# Reading a minibinder's interface with the Rpn1302 Pru domain

The surface this binder covers is a stretch of beta strands, rich in hydrophobic side chains and bordered by largely polar loops. It belongs to the Pru domain of rpn1302, a homolog of the proteasomal ubiquitin receptor ADRM1 from Schizosaccharomyces pombe.

Target sequence: RGKYGLVSVKAGKLQRKPGTNILQADHRKGVIYMQMASDELLHFYWKERARVSREVEDDYIIFPEEAEFIKIDECTTGRVYALKFKSSSQIHFYWMQEYSDEKDKETASLINQLIADP

Starting minibinder, 81 residues: GVLEKILKVARKAAKENNARILSVKTKQIGDIVVVAVNPPLLDSEEEDEADRRRALLFMYPKSNPGNIPKTASLIHFPRGQ

Co-folded model of the target and the binder:
């Protein structure tokens, strides 16, 4: 129930160009959303919005306090965030696609609240 | 070092896109370094606002930066999707 769960936000991905240190935008229209799944774990999902299937492209299980959703303020021209796993090199980059940025901070705060205490 | 190579690539990309580099900012997130190279922020009174929504973003492990490519294309951030 609830198509996109506890939190959702329109967002695209930035991906590292293979073999380089450069990030590239994935221009597809996507959505981040989070749920407590049937495995009783918190999942951070990404999928393309146009896709009718409920199958997600990305599925990250996040244990309490394991990750942080961080605004990359250093990029002044985009609304870029990183999901950083604290005890590894795992990091995933996103750019917000909502029409207005007015809820970006509230959304990020909720994501971090869910990670801290699902 | 790595930042000098990033600046060389960034200046080339900016010139090819008729943009000036407004700022170069670095953020360390744990073991990862993120470098953001921002084009000018212009007043958005014209239809070409999309040109001002460009950046170069680099990310690398601090302990092993790897190779910096010789060329790069600017990222474009379209308005609302």
């Amino acid at each position: 129930r609830g198509k996109y769960g506890l939190v959702s936000v329109k967002a695209g991905k930035l991906q590292r160009k293979p073999g380089t240190n450069i990030l590239q935008a994935d221009h597809r229209k996507g959505v981040i959303y989070m749920q407590m799944a049937s495995d009783e774990l918190l999942h951070f999902y990404w999928k393309e919005r146009a896709r009718v299937s409920r199958e997600v492209e990305d599925d990250y299980i996040i244990f309490p306090e394991e990750a942080e959703f961080i605004k990359i303020d250093e990029c002044t021209t985009g609304r870029v965030y990183a999901l950083k796993f604290k005890s590894s090199s795992q990091i995933h980059f996103y750019w917000m696609q909502e029409y207005s940025d007015e809820k970006d901070k509230e959304t990020a705060s909720l994501i971090n609240q869910l990670i801290a205490d699902p | 070092g790595v930042l000098e190579k990033i600046l060389k690539v960034a200046r080339k990309a900016a010139k090819e896109n008729n943009a000036r580099i407004l700022s170069v900012k670095t953020k360390q997130i744990g073991d990862i370094v993120v470098v953001a190279v921002n084009p000018p922020l212009l007043d958005s009174e014209e239809e070409d606002e999309a040109d001002r929504r460009r950046a170069l973003l680099f990310m690398y492990p601090k302990s092993n930066p790897g190779n910096i490519p010789k060329t790069a294309s600017l990222i474009h951030f379209p308005r609302g999707q």

All structures and binding effects described here are computed, not measured. Each design makes one or more replacements in the running best, which is at first the starting sequence. Target residues are always identified as such, and all others are the binder's.

## Design 1: P39N + L57W + P78L

What happens when two prolines are replaced and a strand 3 leucine becomes tryptophan?

Result: The design scores far below the start, which remains the running best. L57 lies against target L23, C75 and V80. Tryptophan keeps these contacts and the backbone hydrogen bond to target L23, and also reaches target I72. N39 only grazes target T77, where proline rested, and L78 leaves target W95 for target A25. The indole may be too bulky, or the prolines may be missed, but the effects cannot be separated.

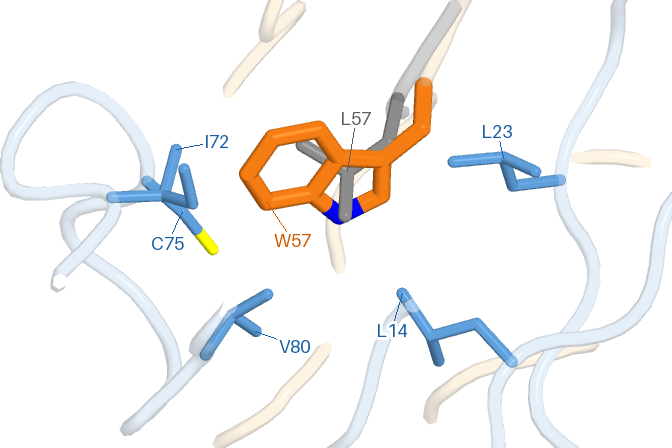
L57W beside target L14, L23, I72, C75 and V80, with the old side chain gray, the new one orange and target residues blue. These views use one predicted model apiece and draw its polar contacts as dashes; only those that persist from model to model count as bonds in the text.

## Design 2: Q28E + N38S + M59R

How do two new charges and a shorter side chain at position 38 fare?

Result: The design scores about level with the running best and is not kept. In strand 2, N38 hydrogen-bonds to target T76 and to the backbone of target E74 and T76. Serine retains only a bond to target T76. In strand 3, R59 preserves methionine's contacts with target R16, L23 and F93, probably through its long aliphatic stem, although it brings a like charge near target R16. Position 28 has no lasting contact.

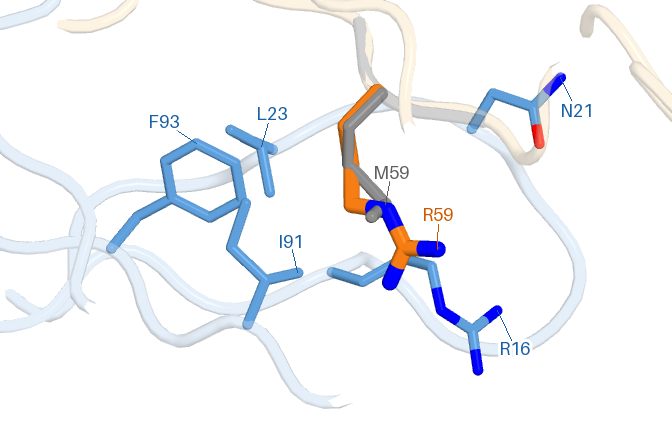
M59R with target R16, N21, L23, I91 and F93.

## Design 3: R11E + K70E + S73E

What do glutamates do in helix 1 and the long C-terminal loop?

Result: The design is predicted to bind more tightly and becomes the running best. None of these positions touches the target steadily, before or after, so contacts do not explain the gain. A more negative binder may suit the target's basic residues at long range.

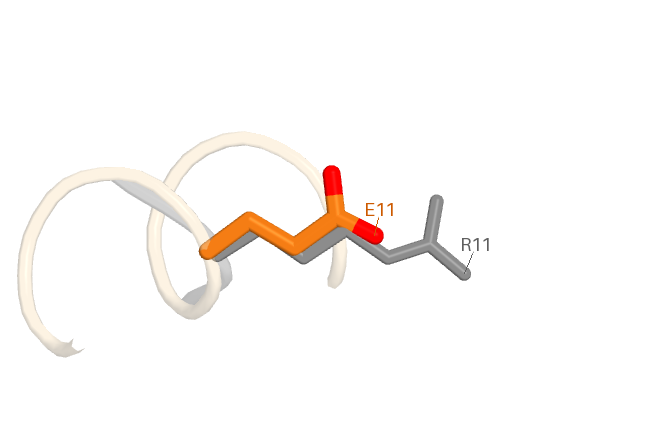
R11E, with no target residue near enough to draw.

## Design 4: N18D + P39L + P61D

What follows from a loop aspartate and the replacement of two strand prolines?

Result: The design is slightly superior by the score, and all three replacements carry forward. D18 makes no steady contact, L39 loses proline's faint touch on target T77, and D61 just brushes target S89. Elsewhere, R53 engages target T77 and I29 meets target I70, while D31 loses its bonds to target K84 and S89. No single replacement can be credited for this mixed exchange.

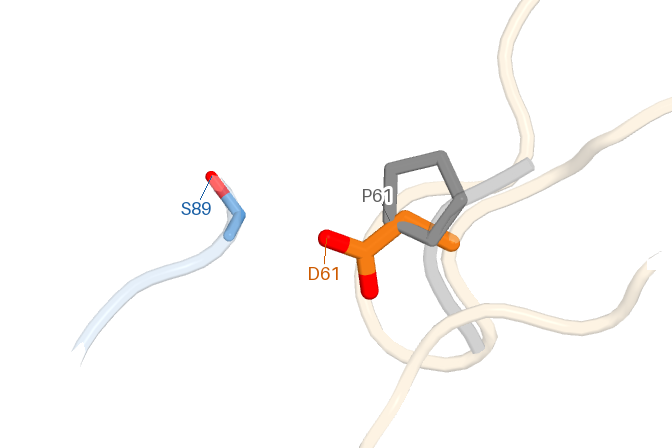
P61D next to target S89.

## Design 5: T26R

Does it matter whether position 26, in strand 1, is threonine or arginine?

Result: Predicted binding is essentially unchanged, and T26 stays. Both side chains only skim target E74, and arginine forms no salt bridge with it. Opposite charges can be neighbors without pairing.

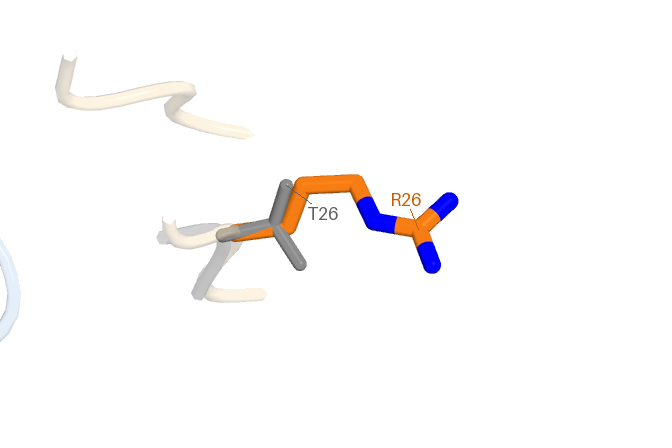
T26R, with no target residue close enough to appear.

## Design 6: P40L

What is the effect of leucine in place of the strand 2 proline at position 40?

Result: The replacement is computed to be favorable and joins the running best. Neither residue has a steady target contact. However, N38 gains a hydrogen bond to target T77, A55 settles against that same threonine, and N67 bonds to the backbone of target G19. Some contacts go, including the R53 bond to the backbone of target T77. Proline lacks an amide hydrogen and restricts the backbone, so removing it may let the strand sit better beside the target loop.

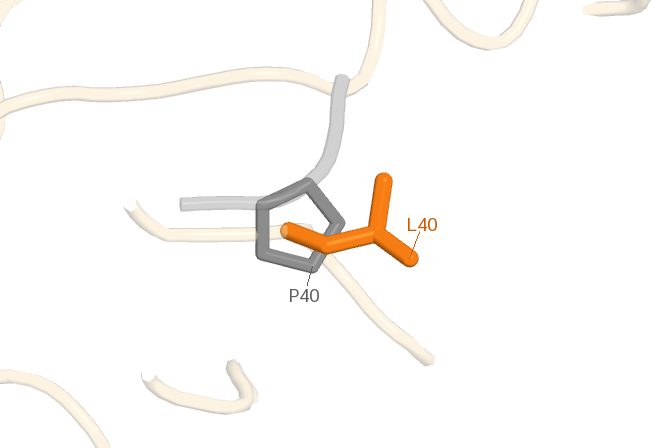
P40L, with no target residue within drawing range.

## Design 7: K25R + N38E + R54Q

How does the binder respond to a polar replacement in each of its three strands?

Result: The design is about equal by the score, so the running best stands. R25 rests on target E74 as lysine did. E38 gives up much of asparagine's network but still hydrogen-bonds to target T76, while Q54 loses the backbone bond to target T77. As with serine, the remaining bond from position 38 may be enough.

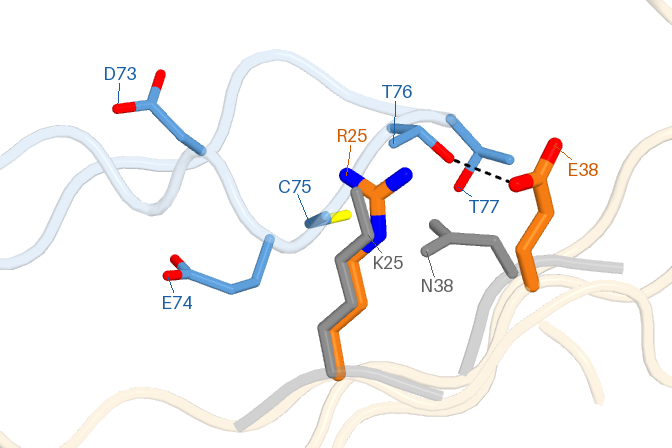
N38E and K25R along target D73, E74, C75, T76 and T77.

## Design 8: D61E + G66L + P69N

What comes of lengthening the acid at position 61 and replacing a loop glycine and proline?

Result: The combination is computed to be neutral and is not adopted. L66 gains contact with target G19 and T20 and a backbone hydrogen bond to target N21. N69 gives up proline's hold on target T20 and I22, and position 61 stays marginal to target S89. Gains and losses along this target loop may cancel.

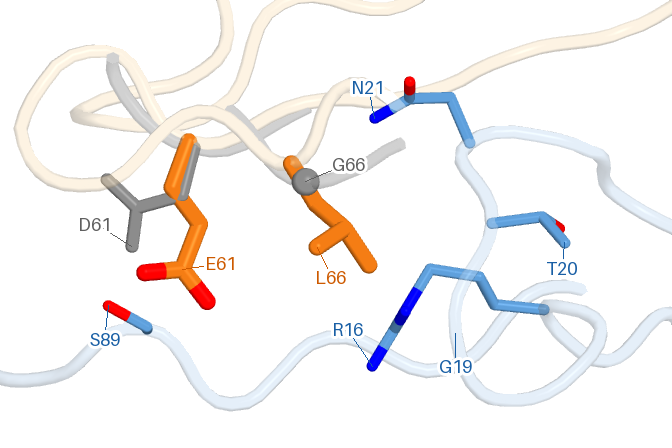
G66L and D61E with target R16, G19, T20, N21 and S89.

## Design 9: A50E + A55N + Q81N

What if two alanines turn polar and the terminal glutamine is shortened?

Result: The design is predicted to bind more weakly and is dropped. Q81 lies against target W95 and Q97, and its backbone hydrogen-bonds to target R49 and Q97. Asparagine, one methylene shorter, keeps only glancing contacts. Position 55 shifts from target T77 to target C75, and position 50 stays unengaged. A loosened C terminus is a plausible cause, though it is not isolated.

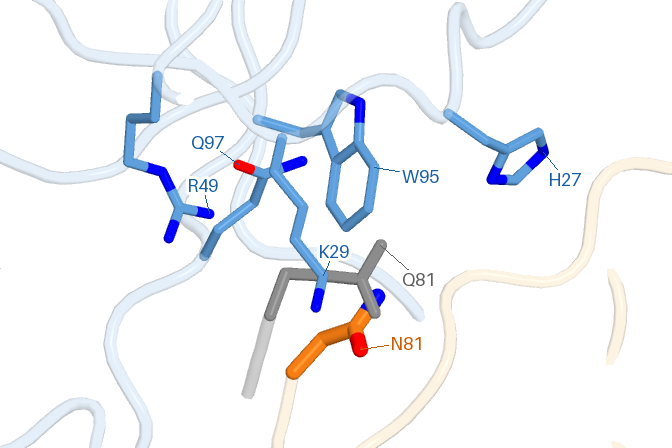
Q81N among target H27, K29, R49, W95 and Q97.

## Design 10: N38Y

How does an aromatic ring do at position 38?

Result: The design scores below the running best, and N38 stays. Asparagine hydrogen-bonds to target T76 and T77 and to the backbone of target E74 and T76. Tyrosine merely leans on target T77. Serine and glutamate both kept a bond to target T76 in designs that held level, which suggests that this site needs at least some hydrogen bonding to the loop.

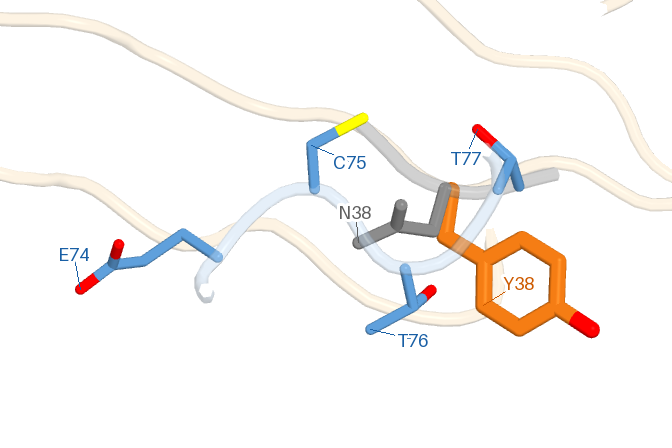
N38Y beside target E74, C75, T76 and T77.

## Design 11: Q81W

What does tryptophan do at the C terminus?

Result: The design scores about the same as the running best, which keeps Q81. Tryptophan preserves the contacts with target W95 and Q97 and both backbone hydrogen bonds. It adds contact with target K29 and a bond to the backbone of target H27. The site seems to have room for a large residue, without rewarding the extra contacts.

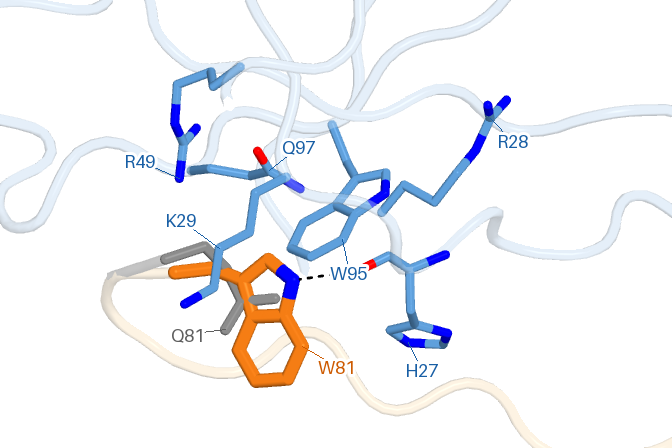
Q81W with target H27, R28, K29, R49, W95 and Q97.

## Design 12: K25Y

What happens when the strand 1 lysine at position 25 becomes tyrosine?

Result: Predicted binding hardly moves, and K25 is retained. Tyrosine lies against target E74, as lysine and arginine do. None forms a salt bridge from here, so positive charge appears dispensable at this position.

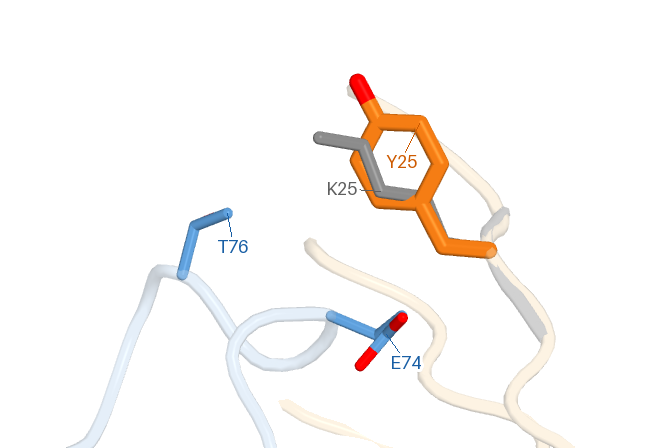
K25Y near target E74 and T76.

## Design 13: K27A + I29Q + Q81N

How do two strand 1 replacements combine with a terminal asparagine?

Result: The design is inferior by the score and is set aside. A27 still touches target E74 but loses lysine's salt bridge to it and the contact with target I72. Q29 stays on target K84 and adds target I91. N81 retains only the backbone bond to target Q97. Both designs containing Q81N fall behind, which casts suspicion on it, but the lost salt bridge may also contribute.

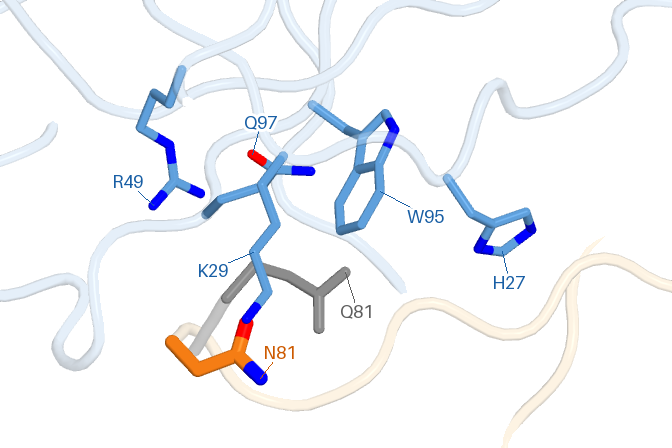
Q81N shown with target H27, K29, R49, W95 and Q97.

## Design 14: K27R + A36T + Y60T

What comes of arginine at position 27, with threonines in strands 2 and 3?

Result: The replacements are computed to make little difference and are not carried forward. R27 keeps the salt bridge to target E74 and trades contact with target I72 for a hydrogen bond to the backbone of target K71. T36 covers target E74 and C75 as alanine did, and position 60 only grazes target N21 either way. Preserving these roles may explain the even outcome.

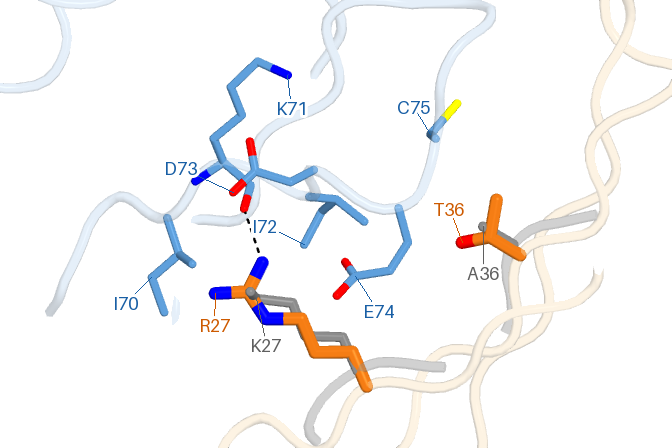
K27R and A36T along target I70, K71, I72, D73, E74 and C75.

## Design 15: K27V + N38Y + H76F

How do three more hydrophobic side chains fare together?

Result: The combination is computed to be unfavorable, leaving the running best in place. V27 loses the salt bridge to target E74 and the contact with target I72. Y38 again exchanges its hydrogen bonds for simple contact with target T77, and position 76 stays at the fringe of target H27. N38Y is unfavorable alone, so any further cost from V27 is uncertain.

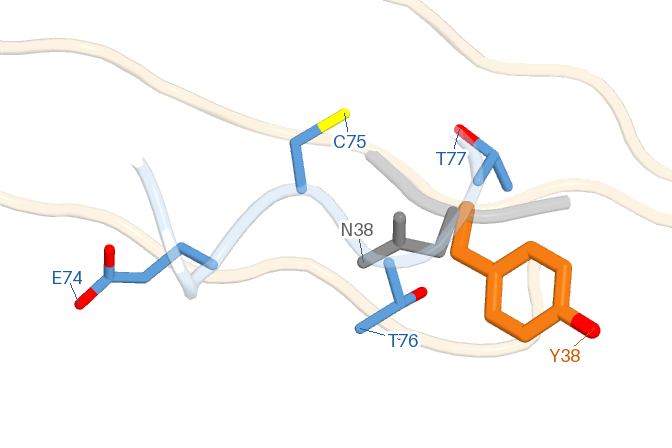
N38Y shown with target E74, C75, T76 and T77.

## The overall best design

Design 6 is the overall best and scores far above the start. It carries R11E + N18D + P39L + P40L + P61D + K70E + S73E, and its interface is predicted with confidence.

Final sequence: GVLEKILKVAEKAAKENDARILSVKTKQIGDIVVVAVNLLLLDSEEEDEADRRRALLFMYDKSNPGNIPETAELIHFPRGQ

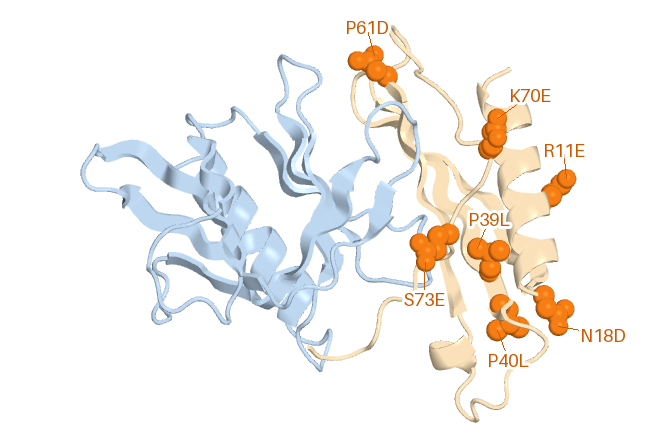
The whole final complex, with the target pale blue, the binder pale orange and side chains that differ from the start as orange spheres.

## What does this target want from a binder?

The predictions favor hydrophobic cover for the target's strands. In the best design, I32 and V34 meet target I91 and F93, L57 and M59 meet target L23, and F77 and P78 meet target W95. The backbone of strand 3 hydrogen-bonds to target N21 and L23. Most of these binder residues are never varied, so their importance is inferred from the structure.

Around that core, the predictions favor a side chain at position 38 that hydrogen-bonds to target T76, and one at position 81 long enough to lie on target W95 and Q97, such as glutamine or tryptophan. Less certainly, they favor lysine or arginine at position 27 to pair with target E74. They argue against tyrosine at 38 and, from combined replacements only, against asparagine at 81, small nonpolar residues at 27 and the set P39N + L57W + P78L.

The predicted gains all come from positions with little or no direct contact. They favor keeping the interface side chains, placing leucine rather than proline at position 40, and probably making the surrounding binder surface more acidic.